Supplementary Note: Residue replacements in a nanobody modelled against an ascorbate transporter subunit

On one helix of this target, a lysine stands one turn before a phenylalanine and a histidine, so that positive charge, greasy surface and aromatic rings lie side by side. The target is the IICB subunit of the ascorbate-specific PTS system from Bacillaceae, possibly one domain of it; PTS systems phosphorylate their sugar as they import it. The binder is a nanobody, numbered sequentially along the chain shown. All structures and all effects on binding given here are the output of a prediction model; none has been measured at the bench.

Target sequence: MKKVLVVCSGGLGTSLVLKLQVKQHFHEWELDDVIVEQSDVSAASFMKADLIIGAKQVVQHLQVKETEILGLSFIADRALVKESLENANTVKRWRERV

Starting binder sequence: QVQLVESGGGLVQAGGSLRLSCAASGSTSSIDANGWYRQAPGKERELVAAINWSASKIYYADSVKGRFTISRDNAKNTVYLQMNSLKPEDTAVYYCAADSDRYNKLYWGQGTQVTVSS

Predicted complex (target, then binder):
Amino acid sequence: MKKVLVVCSGGLGTSLVLKLQVKQHFHEWELDDVIVEQSDVSAASFMKADLIIGAKQVVQHLQVKETEILGLSFIADRALVKESLENANTVKRWRERV
Amino acid sequence: QVQLVESGGGLVQAGGSLRLSCAASGSTSSIDANGWYRQAPGKERELVAAINWSASKIYYADSVKGRFTISRDNAKNTVYLQMNSLKPEDTAVYYCAADSDRYNKLYWGQGTQVTVSS
């Protein structure tokens, strides 16, 4: 099962926009089997996921075994979100179909 | 499972207004959030506004803040985008999206053209 957690600090609309952008990019890359869920930072270390993405200041201290963590400097920058996902080792492995 | 139909697009002069509607049908109780995206020719589709089911969380892109308003009428399963003070750079195909965690899917409408002449 492929799972991404979008982690917020309780931020209002910014966690919603990040979740929607992640789902948009995965759909465009034909990764429709990936589950994308929102989580707060306190719950994220108790949840199983392949990838965690969120604002750098929110996620930079998370250490979750076997989970790749992407910290973004500007969560609303759609080009930065796309670039960070494209360069993630987890996403690269999912996009390789051999 | 969820079908989305946009309406309300058209041609308008700069400074004018349009109201877009997005009617949802099917498994509408599965919808957790809605978004309006736009795509101008040669550009990537961008998120313009988003709203969750309860309307407690709302997002606007900086380029539209103060001019556009997203709203929802859950009794009608319809989401709106009120677009005021339109500029030529707002010209794009506007897409409605619905997000469902239950079905792990982002549903899309077919788009409605908005053209703002100077």
């Amino acid at each position: 099962m492929k799972k991404v957690l979008v982690v917020c600090s309780g931020g209002l609309g910014t966690s919603l926009v990040l979740k929607l952008q992640v789902k948009q990019h995965f759909h465009e890359w034909e990764l429709d089997d990936v589950i994308v869920e929102q989580s707060d930072v306190s719950a994220a270390s108790f949840m199983k996921a392949d990838l965690i993405i969120g604002a750098k200041q929110v996620v930079q201290h998370l250490q979750v075994k076997e989970t790749e963590i992407l910290g973004l400097s500007f969560i609303a920058d759609r080009a930065l979100v796309k670039e960070s996902l494209e360069n993630a080792n987890t996403v690269k492995r999912w996009r390789e179909r051999v | 499972q969820v079908q989305l139909v946009e309406s309300g697009g058209g041609l308008v002069q700069a400074g004018g207004s349009l109201r877009l509607s997005c009617a949802a049908s099917g498994s509408t109780s599965s919808i957790d959030a809605n978004g309006w995206y736009r795509q101008a020719p040669g550009k990537e589709r961008e998120l313009v506004a988003a709203i969750n089911w309860s309307a407690s969380k709302i997002y606007y892109a900086d380029s539209v803040k103060g001019r556009f308003t997203i709203s929802r009428d859950n009794a009608k399963n319809t989401v709106y985008l009120q677009m005021n003070s339109l500029k030529p750079e707002d010209t794009a195909v506007y897409y409605c999206a619905a997000d469902s965690d239950r079905y792990n899917k982002l549903y899309w409408g077919q788009g409605t053209q908005v053209t703002v002449s100077s």

The lysine is target Lys23, followed by target Phe26 and His27. For the starting binder, the first reference, the model offers no dependable placement on the target.

Candidate 1. L106K replaces a leucine in CDR3 with a lysine. With no reliable pose for the reference, no contact can be assigned to Leu106. The binder bearing L106K is predicted to engage the target less tightly than the reference does. The variant has no reliable pose either, so the contacts cannot explain the drop. The starting binder remains the reference.

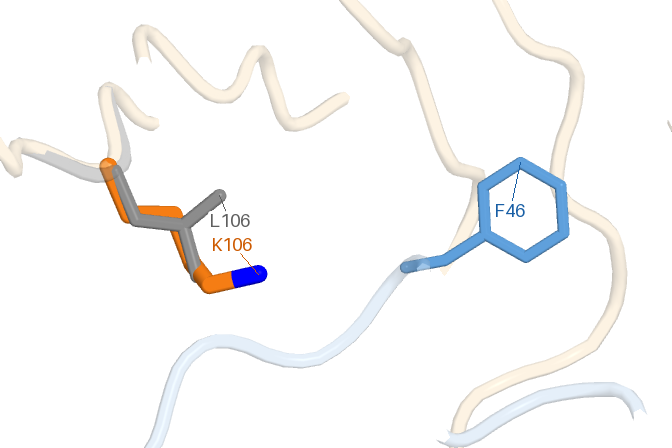
Close-up of L106K, with the old side chain in gray, the new one in orange and target residue Phe46 in blue. Throughout, dashed lines are the polar contacts of just the one model drawn; the text goes by what most predictions agree on, which may be fewer bonds.

Candidate 2. N104V exchanges a polar asparagine in CDR3 for valine; the contacts of Asn104 are likewise undefined. N104V on this binder is predicted to bind the target far more tightly. A confident pose now appears, in which binder Val104 packs against target Lys23, Phe26, His27, Asp32 and Val34. A small greasy side chain probably suits the hydrophobic part of this surface better than an amide. N104V is carried forward, and its binder becomes the reference.

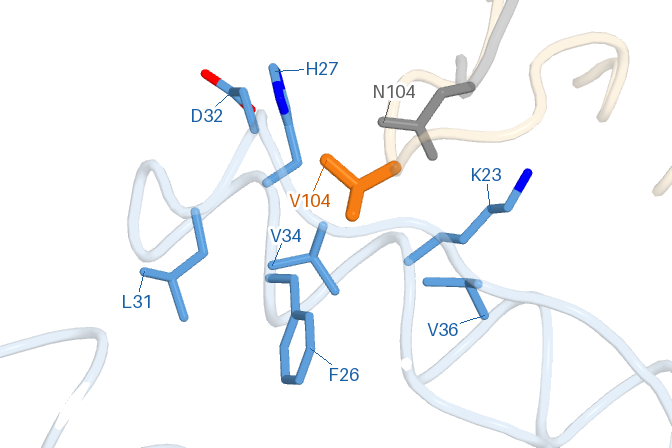
Close-up of N104V beside target residues Lys23, Phe26, His27, Asp32 and Val34.

Candidate 3. D32V+L106I pairs a CDR1 replacement with one in CDR3. In the reference, binder Asp32 makes only marginal contact with target Lys19, while binder Leu106 lies against target Lys23. Predicted affinity after D32V+L106I stands far below that of the reference. Neither new side chain has a dependable contact, because the pose itself is lost. Asp32 gives up a negative charge near a lysine and Leu106 changes only its branching, but the pair cannot be separated. The reference is unchanged.

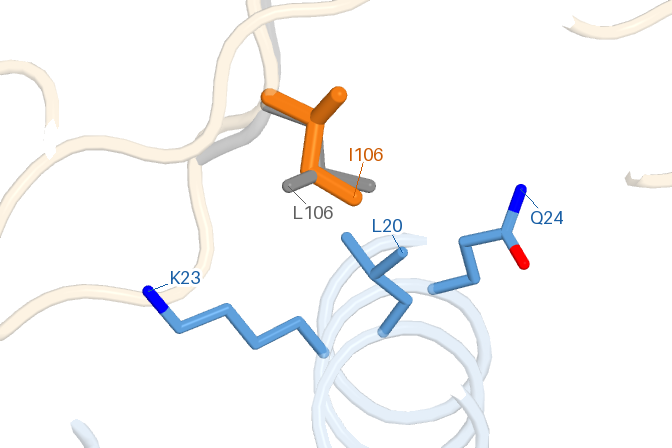
Close-up of L106I, with target residues Leu20, Lys23 and Gln24.

Candidate 4. Y103V+V104Q alters two neighbours in CDR3. Binder Tyr103 hydrogen-bonds to target Lys23 through its backbone and packs on target Asp33, Val34 and Ile35; binder Val104 holds the contacts it gained in candidate 2. In this binder, Y103V+V104Q is predicted to reduce binding greatly. No trustworthy pose survives. The pair removes an aromatic ring and puts a polar amide where valine was, and either change may be responsible. The reference stays in place.

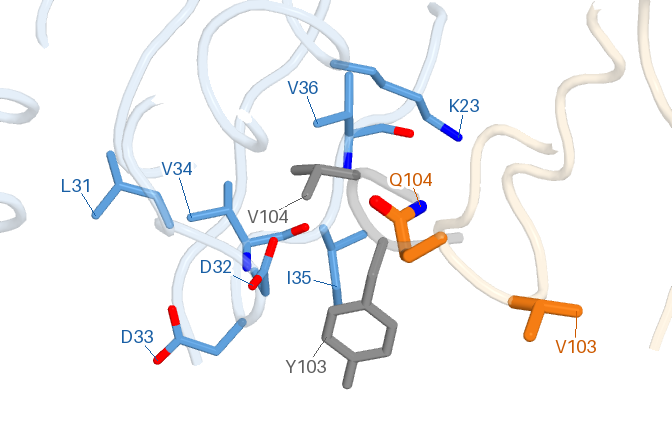
Close-up of Y103V and V104Q, with target residues Lys23, Asp33, Val34 and Ile35 among those shown.

Candidate 5. L106S shortens the CDR3 leucine, which rests on target Lys23, to a small polar serine. In the L106S variant, recognition of the target is predicted to be far poorer than in the reference. The model no longer places the binder with confidence. Serine has little greasy surface to offer, which is a likely reason. L106S is not kept.

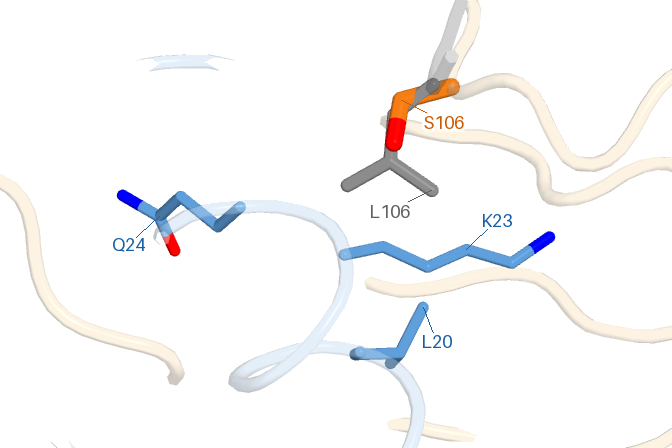
Close-up of L106S, with target residues Leu20, Lys23 and Gln24.

Candidate 6. V104W puts a large aromatic side chain where binder Val104 packs on target Lys23, Phe26, His27, Asp32 and Val34. My guess, following the model, is that V104W weakens binding. Here a pose remains, but it is rearranged: Trp104 packs on target Ile35 alone. The backbone hydrogen bonds from binder Asp101 to target Lys23 and between binder Arg102 and target Val36 disappear, and binder Glu44 trades its salt bridge with target Arg78 for one with target Lys82. New packing by binder Tyr37 on target Gln24 and by binder Glu46 on target Arg78 does not appear to compensate. Tryptophan is probably too bulky for valine's place. The reference is retained.

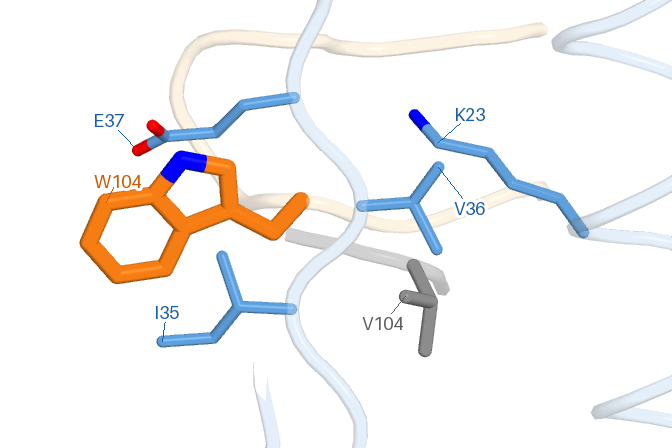
Close-up of V104W, with target residues Lys23, Ile35, Val36 and Glu37.

Candidate 7. Y103D replaces the CDR3 tyrosine, which packs on target Asp33, Val34 and Ile35 and bonds to target Lys23 through its backbone, with a short acidic residue. The binder bearing Y103D is predicted to engage the target far less tightly than the reference does. Its pose cannot be relied on. Aspartate lacks the ring and would bring a negative charge towards target Asp33, a plausible cause. The reference does not change.

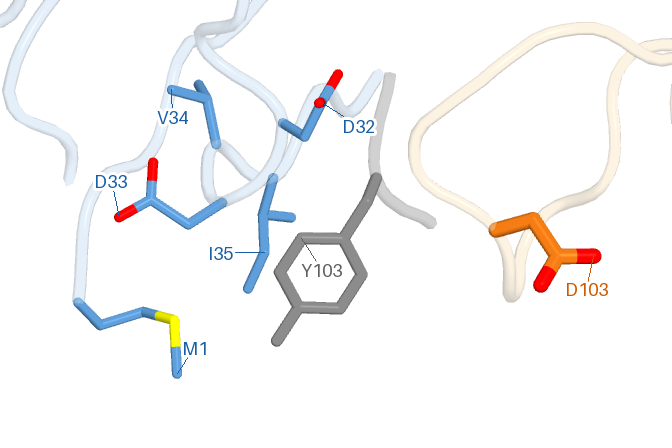
Close-up of Y103D, with target residues Asp32, Asp33, Val34 and Ile35 among those shown.

Candidate 8. L106F keeps position 106 in CDR3 hydrophobic but makes it larger and aromatic; the leucine it replaces lies against target Lys23. L106F on this binder is predicted to bind the target far more loosely. Confidence in the pose is gone. Since greasiness is preserved, the size or shape of phenylalanine may be what fails to fit. The reference carries on as before.

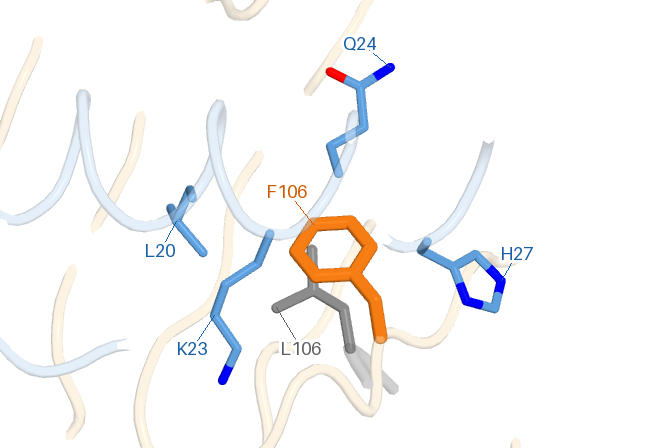
Close-up of L106F, with target residues Leu20, Lys23, Gln24 and His27.

Candidate 9. I51L+N52Q changes two adjacent CDR2 residues, both of which only graze target Leu16 in the reference. Predicted affinity after I51L+N52Q stands below that of the reference. Yet the pose persists and the contacts look richer: Gln52 packs on target Leu16 and hydrogen-bonds to target Gln38, and binder Lys57 packs on target Gly13. The contacts therefore do not explain the decline. Neither replacement is adopted.

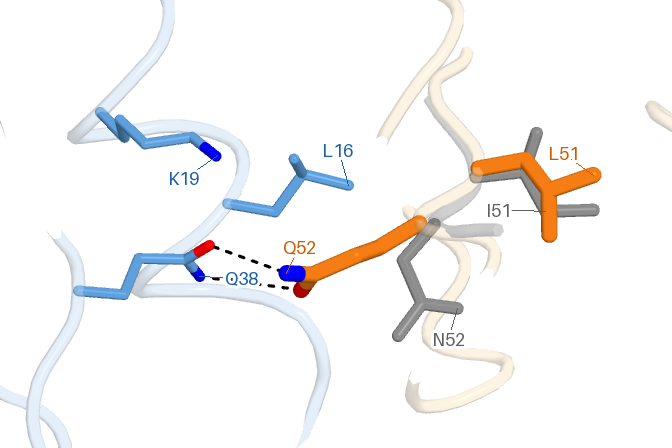
Close-up of I51L and N52Q, with target residues Leu16, Lys19 and Gln38.

Candidate 10. D101S swaps an acidic CDR3 residue for a small neutral one. Binder Asp101 touches the target through a backbone hydrogen bond to Lys23. In this binder, D101S is predicted to boost binding. Ser101 makes the same backbone bond, so the listed contacts give no reason for the gain; they show only that the aspartate side chain is not needed for that bond. D101S joins N104V in the new reference.

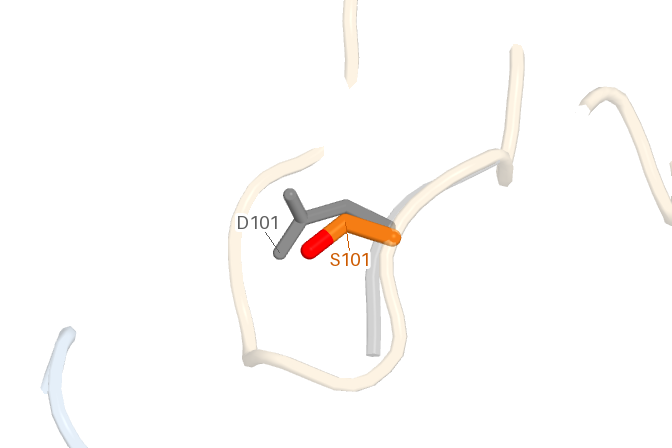
Close-up of D101S, a position with no target residue near enough to be drawn.

Candidate 11. D99S removes an acidic side chain from CDR3. Binder Asp99 forms salt bridges with target Lys19 and Lys23 and packs on target Leu20 and Lys23. In the D99S variant, recognition of the target is predicted to be far poorer than in the reference. No firm pose is left. Serine carries no charge to pair with the two lysines, the likeliest reason. The reference stands.

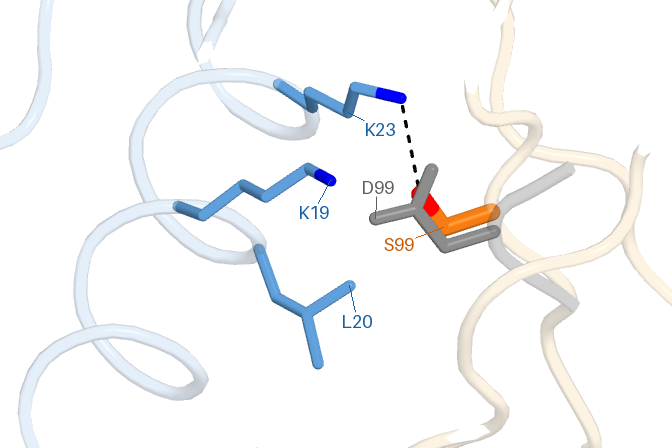
Close-up of D99S, with target residues Lys19, Leu20 and Lys23.

Candidate 12. W53R+V104N joins a CDR2 replacement to one that restores the starting asparagine in CDR3. Binder Trp53 has no steady contact with the target; binder Val104 has its usual packing plus a backbone-to-backbone hydrogen bond with target Val34. My guess, again from the model, is that W53R+V104N weakens binding severely. The pose becomes unreliable. Losing valine's greasy contact is a plausible contributor, though W53R is never tested alone. Neither change is carried forward.

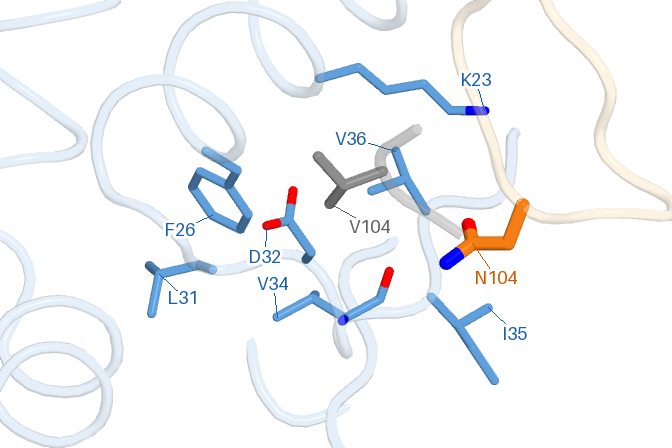
Close-up of V104N, with target residues Lys23, Phe26, Asp32 and Val34 among those shown.

Candidate 13. D99V places a hydrophobic residue where binder Asp99 pairs with target Lys19 and Lys23 and packs on target Leu20. The binder bearing D99V is predicted to engage the target far less tightly than the reference does. The model finds no secure placement. Valine could still offer greasy contact but not a negative charge, which points again to the salt bridges. The reference is kept.

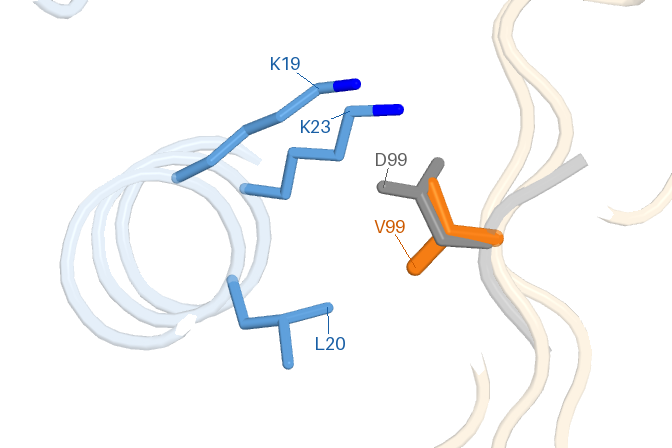
Close-up of D99V, with target residues Lys19, Leu20 and Lys23.

Candidate 14. V104Y tries a tyrosine in place of binder Val104, which packs on target Lys23, Phe26, His27, Asp32 and Val34 and shares a backbone hydrogen bond with Val34. V104Y on this binder is predicted to bind the target far more loosely. The confident pose is lost. The larger ring, with its polar hydroxyl, probably cannot take valine's place. The reference remains.

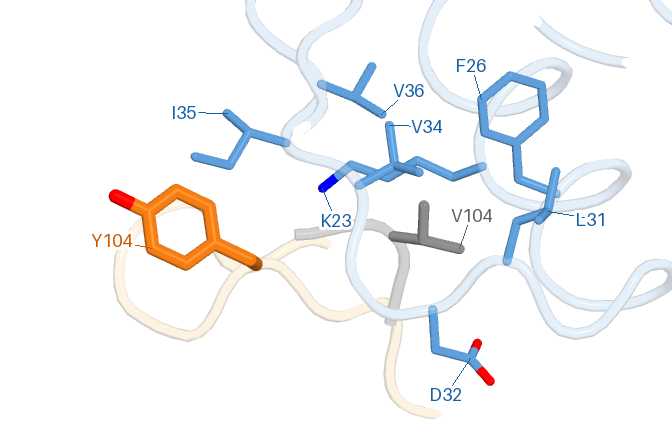
Close-up of V104Y, with target residues Lys23, Phe26, Asp32 and Val34 among those shown.

Candidate 15. A33G+Y103D combines a small trimming in CDR1, where binder Ala33 just reaches target Leu16, with the CDR3 replacement already seen in candidate 7. Tyr103 has the same contacts as before. Predicted affinity after A33G+Y103D stands far below that of the reference. No contact can be assigned with confidence. Y103D alone had a similarly large effect on the earlier reference, so it may account for this loss; the share of A33G is unknown. Both are dropped.

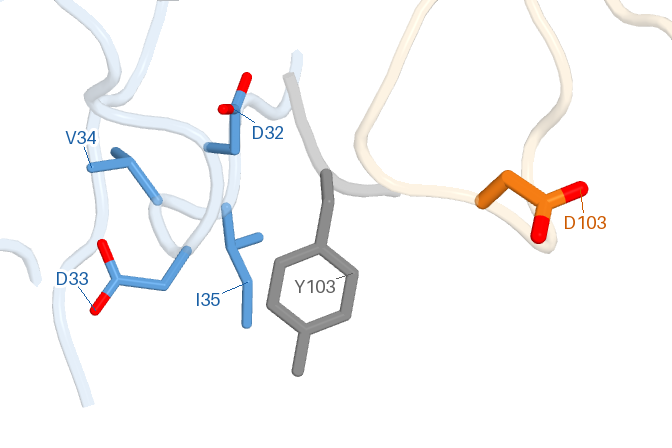
Close-up of Y103D, with target residues Asp32, Asp33, Val34 and Ile35.

Candidate 16. A50I+K57E enlarges one CDR2 side chain and reverses the charge of another. Binder Ala50 packs on target Leu16, and binder Lys57 lightly brushes target Leu12, Gly13, Ser15, Leu16 and Gln38. In this binder, A50I+K57E is predicted to boost binding. Ile50 now packs on target Leu16, Val17 and Leu20, and Glu57 on Leu16. Binder Tyr37 gains a hydrogen bond to target Gln24, Asn52 packs on Leu16 and Tyr59 on Gly13, while binder Leu47 leaves target Leu20 and the backbone bond between Val104 and target Val34 goes. Isoleucine's added greasy surface probably helps, but the two effects are not separated. Both replacements enter the new reference.

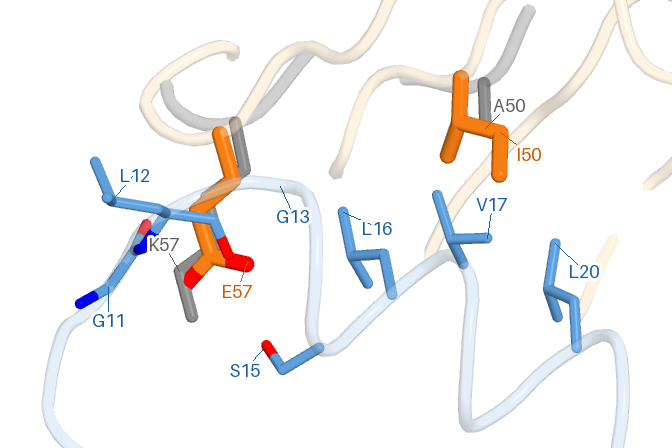
Close-up of A50I and K57E, with target residues Gly13, Leu16, Val17 and Leu20 among those shown.

Candidate 17. N52I turns a polar CDR2 residue, which packs on target Leu16, into a hydrophobic one. In the N52I variant, recognition of the target is predicted to be far poorer than in the reference. The pose is no longer dependable. A greasy residue beside a leucine might have been expected to fit, so the contacts leave this result unexplained. N52I is not retained.

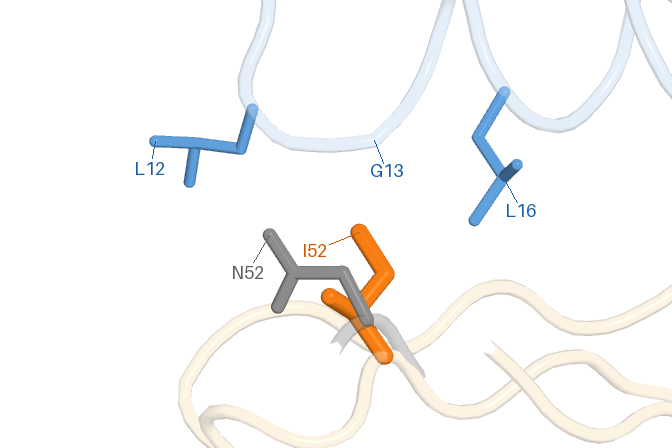
Close-up of N52I, with target residues Leu12, Gly13 and Leu16.

The best design overall is therefore that of candidate 16, which carries N104V, D101S, A50I and K57E. It is predicted to bind far better than the starting binder, through a confidently modelled interface.

Final binder sequence: QVQLVESGGGLVQAGGSLRLSCAASGSTSSIDANGWYRQAPGKERELVAIINWSASEIYYADSVKGRFTISRDNAKNTVYLQMNSLKPEDTAVYYCAADSSRYVKLYWGQGTQVTVSS

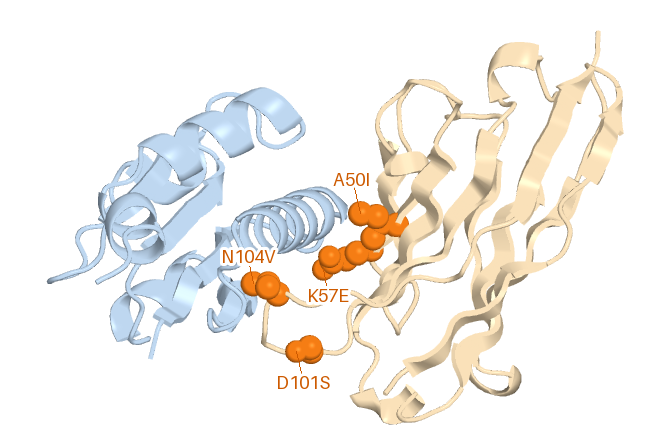
The whole final complex, with the target in pale blue, the binder in pale orange and the side chains that differ from the start as orange spheres.

What this target wants from a binder, as far as the predictions show, is a CDR3 that matches both the charge and the grease around target Lys23. They favor an acidic residue at binder position 99, facing target Lys19 and Lys23; neutral serine and valine both fare far worse. At 104 they favor valine, compact and hydrophobic, over asparagine, tryptophan and tyrosine, and probably over glutamine, which was tried only alongside Y103V. At 103 they favor tyrosine over aspartate, with valine untested by itself. At 106 leucine outranks serine and phenylalanine; isoleucine was seen only in a pair, and lysine only on the starting binder. Serine is preferred to aspartate at 101, for reasons the contacts do not reveal.

In CDR2, isoleucine at 50 with glutamate at 57 is favored as a pair, the isoleucine covering target Leu16, Val17 and Leu20. Asparagine at 52 is better left alone than made isoleucine. What the predictions advise against is losing the acid at 99, placing bulky rings at 104, and assuming that any hydrophobic side chain will serve at 106.